# Swaps in a minibinder against a Stentor HMG box protein

The target is an HMG box domain-containing protein from Stentor coeruleus.

Target sequence: MKAPKKPLSAFMIFSIEKRQDVAQEHPEFRANDILKTIALMWKNMSDDEKHVYNQLQKEGRQAYEQEIAVYNQKNMNANIRATNNQRGNDDDSDDYDAC

Starting binder sequence: SNLKSKFDKMRDKFDEFILEVGPKEFKNTLEEIVEEDSSPSPANKAIKMAIDYVRDFIKKLEKLKNQ

All structures and outcomes here are computed predictions, and none has been confirmed by experiment.

Round 1. Looking at Leu3Lys, Lys13Ala and Glu16Gln in the binder, the predicted binding verdict is neutral against the template, the best design so far and here the starting one. All three sit in the first helix. Ala13 still rests on target Ile16, Gln16 grazes target Arg19 as glutamate did, and position 3 gives up only faint contacts.

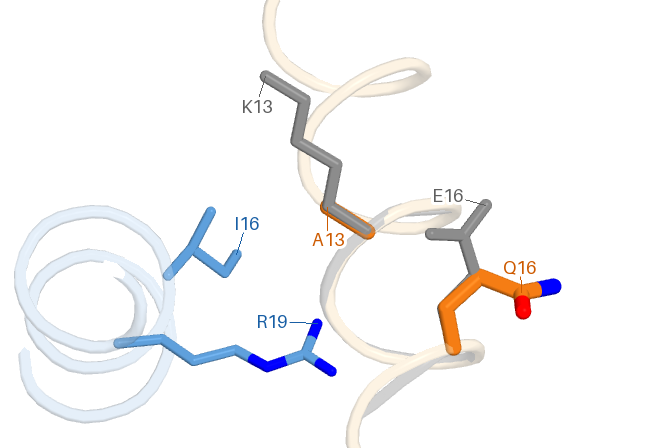
Lys13Ala and Glu16Gln with target Ile16 and Arg19; in all close-ups, old side chains are gray, new ones orange and target residues blue. The close-ups each come from a single predicted structure, whose polar contacts are dashed; the text follows the consensus of the predictions, so the two can differ.

Round 2. As a variant of the template, the design with Phe26Trp, Asp37Ile and Asn44Phe is predicted to bind about equally well. In the second helix, Trp26 keeps target Leu35 and also reaches target Phe11. Ile37, in a loop, forfeits the salt bridge to target Lys43, and Phe44 finds no steady partner. Gain and loss may cancel.

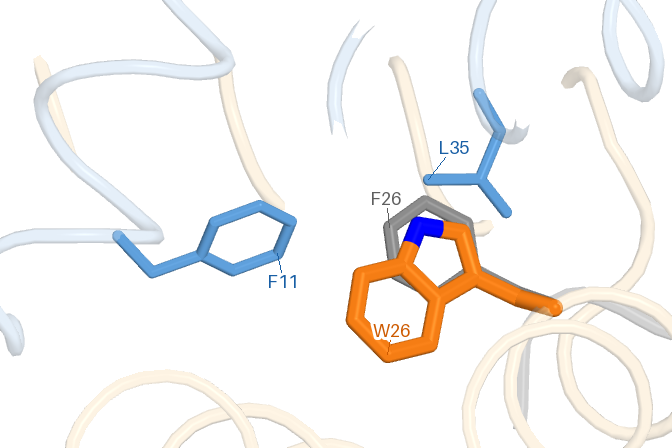
Phe26Trp with target Phe11 and Leu35.

Round 3. If Glu16Lys and Val21Ala are made, the binder is expected to bind about as well as the template. Ala21 retains valine's contacts with target Ala31 and Asn32, so a small side chain seems sufficient. Position 16 only brushes target Arg19, which may explain why reversing its charge is tolerated.

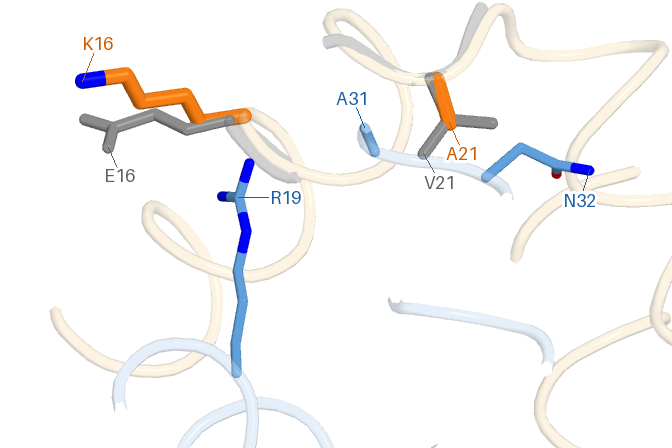
Val21Ala and Glu16Lys with target Arg19, Ala31 and Asn32.

Round 4. With Glu16Ala and Ile47Asp in place, the modelled target is engaged less well than by the template. Ile47, in the third helix, lies against target Phe11, Trp42 and Lys43, whereas aspartate scarcely reaches the aromatic pair. The binder's Asp37 salt bridge and Ala43 backbone hydrogen bond also disappear. Since Ala16 loses only a marginal contact, a carboxylate facing hydrophobic rings is the likelier cause.

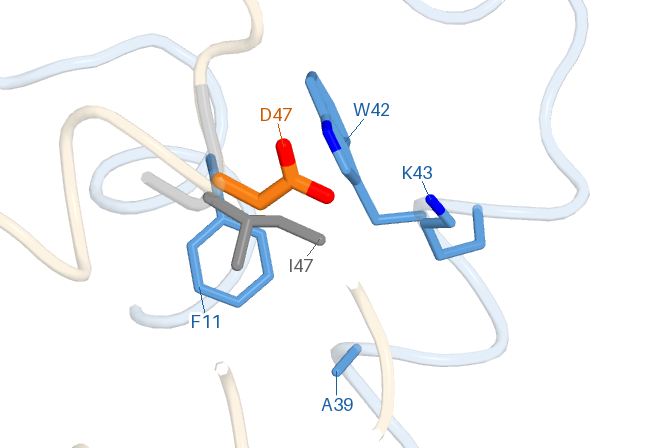
Ile47Asp with target Phe11, Ala39, Trp42 and Lys43.

Round 5. Looking at Leu3Met and Phe26Glu, the predicted verdict is strongly unfavorable. The variant has no reliable placement on the target, so its contacts cannot be read. Leu3 was peripheral, but Phe26 covered target Leu35, and a charge in that nonpolar spot plausibly disturbs the interface or the binder's fold.

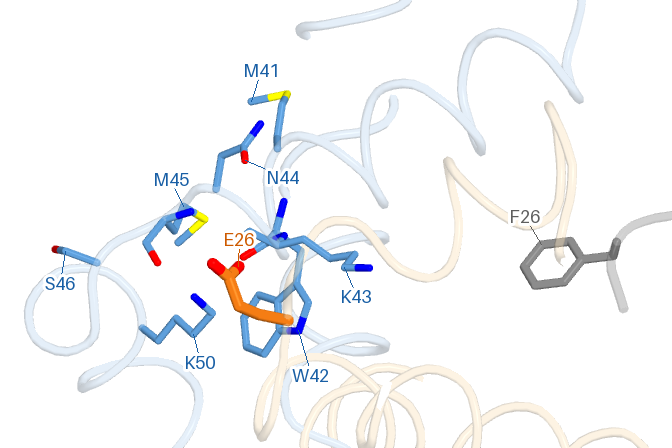
Phe26Glu laid onto the template's pose, with target Trp42, Lys43 and Lys50 among the residues drawn.

Round 6. The variant carrying Glu20Phe and Phe26Tyr is computed to be about as effective a binder as the template. Phe20 trades the salt bridge with target Arg19 for packing against that residue, Ala31 and Ile34, perhaps an even exchange. Tyr26 preserves an aromatic ring on target Leu35.

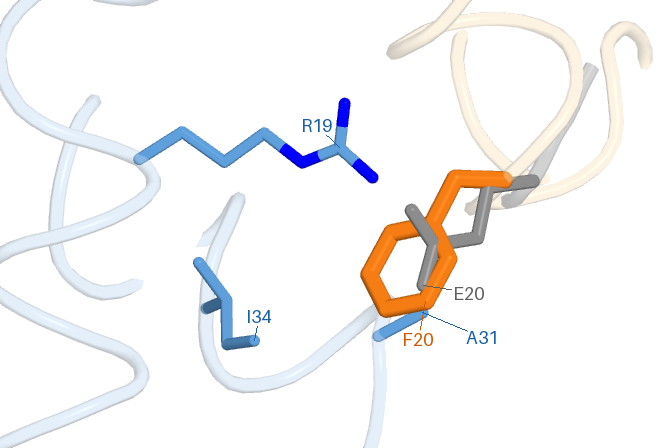
Glu20Phe with target Arg19, Ala31 and Ile34.

Round 7. If Lys13Arg, Glu16Asp and Lys60Glu are made, the binder is predicted to bind better, and this variant becomes the template. Lys13 simply leaned on target Ile16. Arg13 does so too, but its longer, forked side chain adds a hydrogen bond to that residue's backbone and a salt bridge to target Glu17. Binder Met10 also gains contact with target Ile16. Asp16 remains marginal and Glu60 has no steady partner, so arginine is the likeliest contributor, though it is not tested alone.

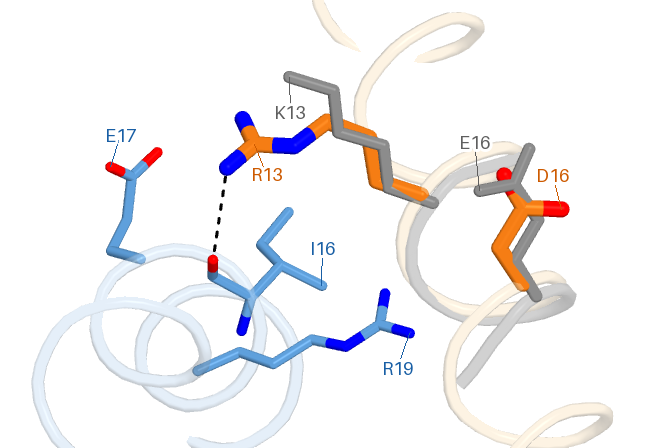
Lys13Arg and Glu16Asp with target Ile16, Glu17 and Arg19.

Round 8. With Phe26Tyr, Leu30Phe and Ala46Pro in place, predicted engagement is worse than the template's. Tyr26 and Pro46 keep their predecessors' contacts, and Phe30 adds target Ala39 to Phe11 and Leu35. The first helix, however, rearranges its contacts, with binder Arg11 losing its hydrogen bond to the target Lys6 backbone and binder Phe17 leaving target Ile38. Tyr26 was tolerated earlier, so crowding by Phe30 or strain from proline is more suspect.

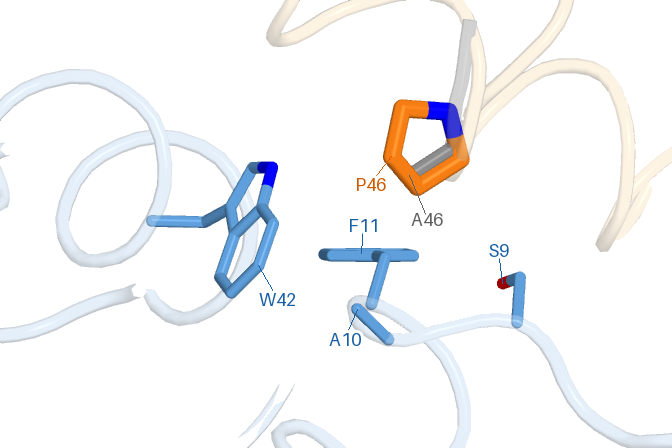
Ala46Pro with target Ser9, Ala10, Phe11 and Trp42.

Round 9. Looking at Lys4Tyr and Glu25Ala, the computed binding verdict is neutral. Tyr4 keeps target Glu67, extends to Pro4 and Ala63, and hydrogen-bonds to the target Lys5 backbone. Ala25 surrenders the hydrogen bond to target Asn32. Either these changes offset each other or neither matters much.

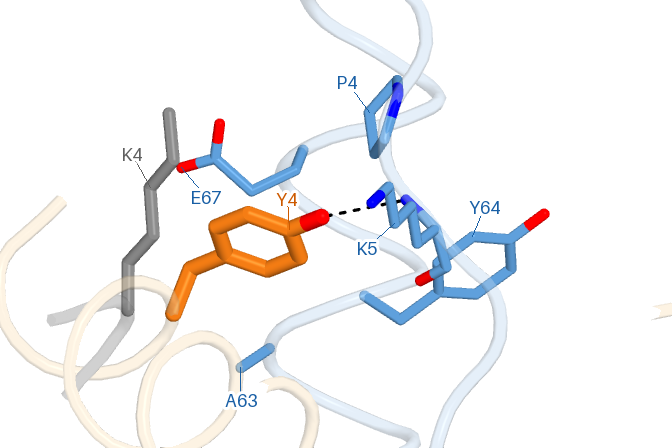
Lys4Tyr with target Pro4, Lys5, Ala63 and Glu67.

Round 10. As a variant of the template, the design with Glu25Leu and Glu36Pro is predicted to be a far weaker binder, with no dependable pose. Leucine cannot make the side-chain hydrogen bond to target Asn32, but neither could alanine. Glu36 had no steady target contact, so proline may act by distorting the end of the second helix.

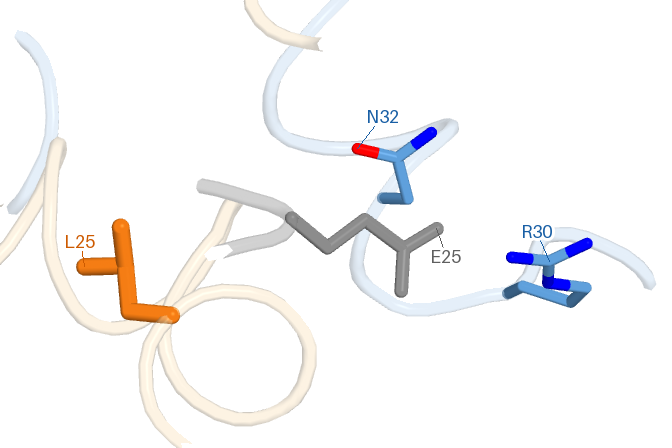
Glu25Leu laid onto the template's pose, with target Arg30 and Asn32.

Round 11. If Phe7Tyr, Asp16Ile and Ile47Trp are made, the binder is expected to bind much worse. Tyr7 adds hydrogen bonds to target Glu59 and the Leu56 backbone, while Ile16 loses a slight touch on target Arg19. Trp47 still meets target Phe11 and Trp42 but exchanges Lys43 for Ala39, which binder Ile33 now leaves. The large indole may wedge the second helix away, although the contacts do not account for so large a drop.

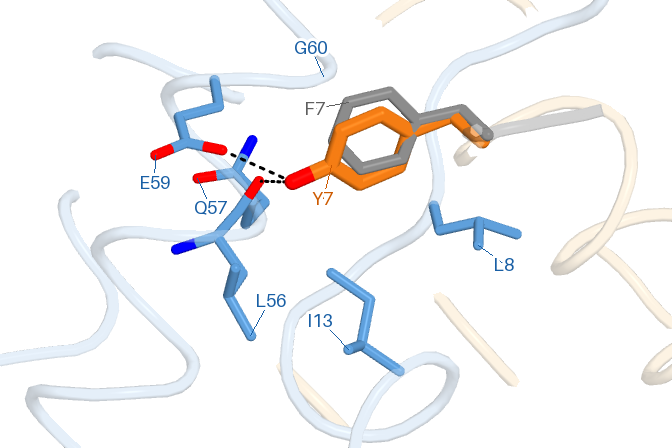
Phe7Tyr with target Leu56, Glu59 and Gly60.

Round 12. With Glu20Asp, Val21Trp and Phe26Gly in place, the target is predicted to be engaged far less well, and no trustworthy complex emerges. Tryptophan brings great bulk where valine fitted against target Ala31 and Asn32. Glycine removes the ring from target Leu35 and tends to destabilize helices. Either could outweigh the modest shortening at position 20.

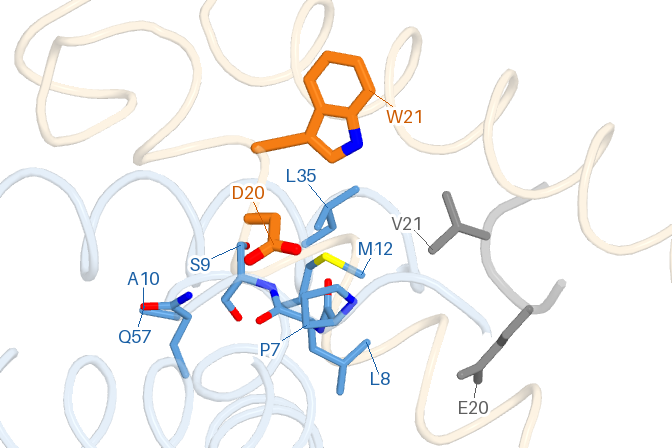
Glu20Asp and Val21Trp laid onto the template's pose, with target Leu8, Met12 and Leu35 among the residues drawn.

Round 13. Looking at Phe7Glu and Met10Phe, the predicted verdict is unfavorable. Phe7 lay across target Glu59 and Gly60, where the absence of a glycine side chain leaves room for a ring. Glu7 abandons that surface for target Leu8 and a hydrogen bond to its backbone. Phe10 keeps target Ile16 but exchanges Ile13 for Leu8, and binder Lys4 loses target Glu67. The start of the first helix appears less well anchored.

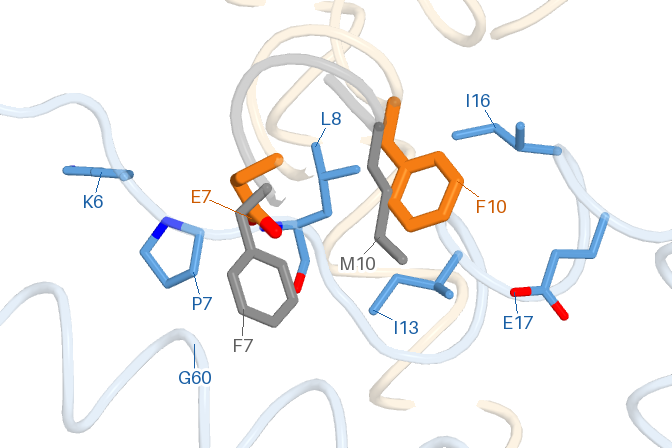
Phe7Glu and Met10Phe with target Leu8, Ile13, Ile16 and Gly60.

Round 14. The variant with Arg13Leu, Val21Asp and Leu30Tyr is modelled as a much weaker binder than the template and adopts no credible pose. Leucine cannot form arginine's polar bonds, Asp21 brings charge to the contact with target Ala31, and Tyr30 adds bulk and a hydroxyl where leucine met target Phe11 and Leu35. Their shares of the loss cannot be separated.

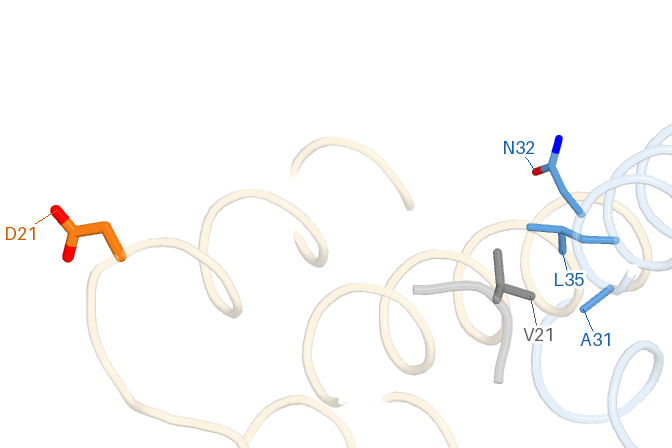
Val21Asp laid onto the template's pose, with target Ala31, Asn32 and Leu35.

Round 15. If Arg13Lys and Phe17Pro are made, predicted binding is worse. Lys13 keeps only the packing on target Ile16, so positive charge alone does not reproduce arginine's bonds. Phe17 spanned target Arg19, Leu35 and Ile38, but proline reaches only Arg19 and may also kink the first helix.

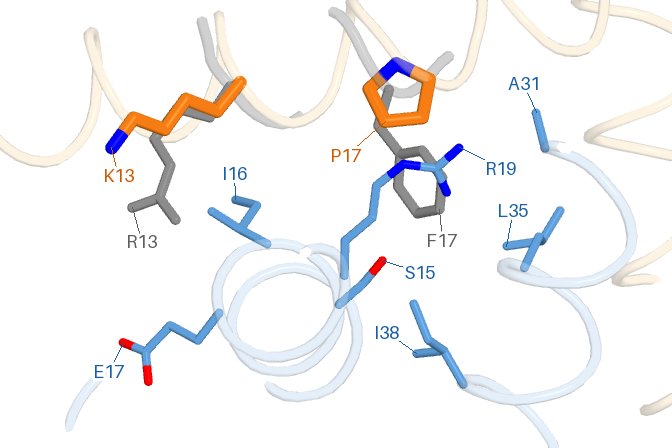
Phe17Pro and Arg13Lys with target Ile16, Glu17, Arg19, Leu35 and Ile38.

Round 16. With Met10Ala, Arg13Phe and Phe26Trp in place, the modelled binder engages the target less well than the template does. Ala10 is too short to replace methionine's packing on target Ile13 and Ile16, and Phe13 touches the latter without any polar bond. Trp26 again reaches target Phe11, and binder Asp16 pairs with target Arg19, but these gains apparently fall short.

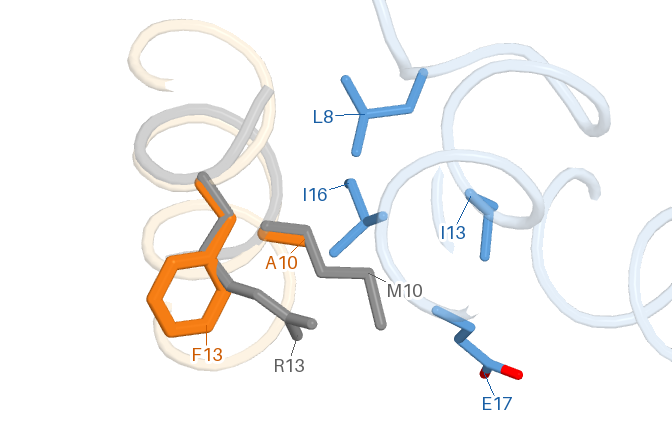
Arg13Phe and Met10Ala with target Leu8, Ile13, Ile16 and Glu17.

Round 17. Looking at Arg13Gln and Phe17Trp, the computed binding verdict is unfavorable. Neutral Gln13 rests on target Ile16 but loses the backbone hydrogen bond and the salt bridge to target Glu17. Binder Met10 also slips off target Ile16. Trp17 adds target Ser15 and Ile34 to phenylalanine's contacts, yet the broader coverage does not rescue the pair.

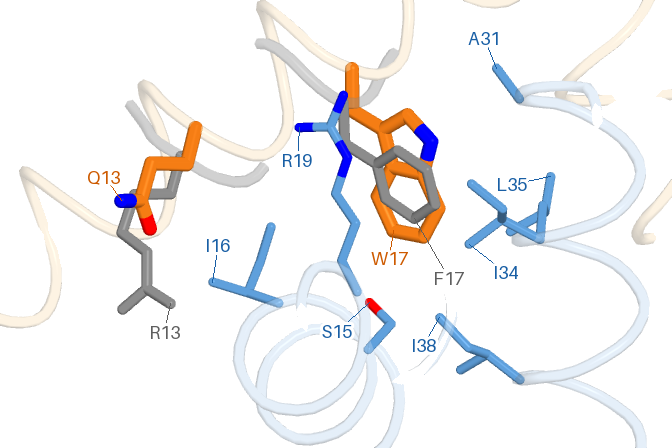
Phe17Trp and Arg13Gln with target Ser15, Ile16, Arg19, Ile34, Leu35 and Ile38.

Round 18. As a variant of the template, the design with Phe17Trp and Glu20Asp is a weaker predicted binder. Trp17 keeps phenylalanine's partners and adds target Ser15, while Asp20 holds the salt bridge to target Arg19 but leaves Ala31. The contacts offer little explanation. Both Trp17 variants fare worse, this one with Arg13 intact, which suggests that the larger ring fits less comfortably.

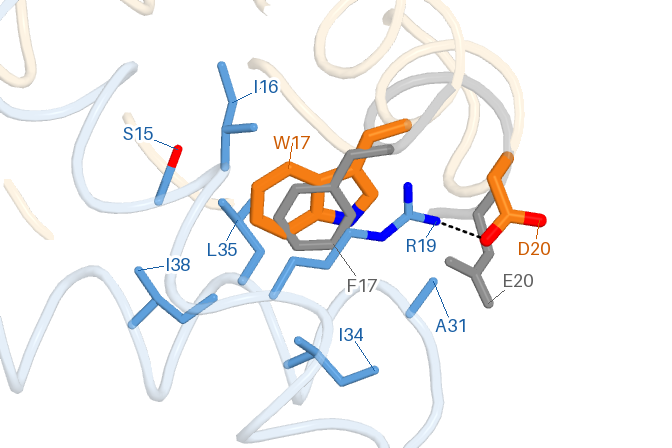
Phe17Trp and Glu20Asp with target Ser15, Arg19, Ala31, Leu35 and Ile38.

Round 19. If Asp15Glu and Glu20Asp are made, the binder is predicted to bind better, and both swaps are kept. Asp15 had no steady partner, but glutamate, one carbon longer, forms a salt bridge with target Lys5. Binder Glu60, carried from round 7, now pairs with the same lysine, while binder Arg11 loses its packing on target Leu8. Asp20 again retains target Arg19. The new charge pairs plausibly explain the gain, and the result points further to Trp17 as the liability in round 18.

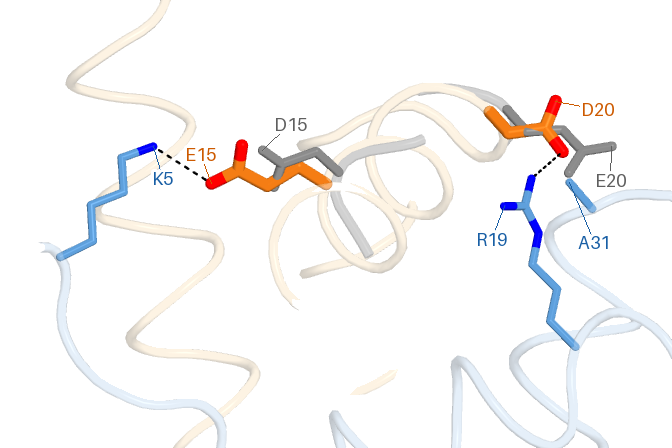
Glu20Asp and Asp15Glu with target Lys5, Arg19 and Ala31.

The round 19 design is the best overall, with a confidently modelled interface and better predicted binding than the start. It carries Lys13Arg, Asp15Glu, Glu16Asp, Glu20Asp and Lys60Glu.

Final binder sequence: SNLKSKFDKMRDRFEDFILDVGPKEFKNTLEEIVEEDSSPSPANKAIKMAIDYVRDFIKELEKLKNQ

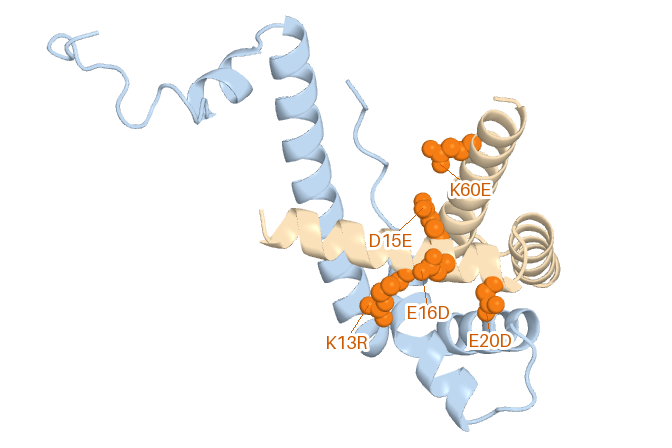
The whole final complex, with the target pale blue, the binder pale orange and side chains that differ from the start as orange spheres.

For this target, the predictions favor a closely fitted hydrophobic center. On the binder, that means phenylalanine at 17 against target Leu35 and Ile38, an aromatic ring at 26 and leucine at 30 over target Leu35, and isoleucine at 47 against target Phe11 and Trp42. Phe7 and Met10 anchor the first helix, and position 21 suits valine or alanine. Binder Phe14, Ala50 and Tyr53 cover target Met12 but are never varied.

Around that center, the predictions favor charged side chains that reach their partners: arginine at 13 for target Glu17 and the Ile16 backbone, and glutamates at 15 and 60 for target Lys5. An acid at 20 pairs with target Arg19, though phenylalanine is tolerated, and position 16 seems permissive. Because every swap comes with others, the cautions are inferences: avoid acids at 7, 21, 26 and 47, larger rings at 17, 21, 30 and 47, glycine at 26, and proline in the helices.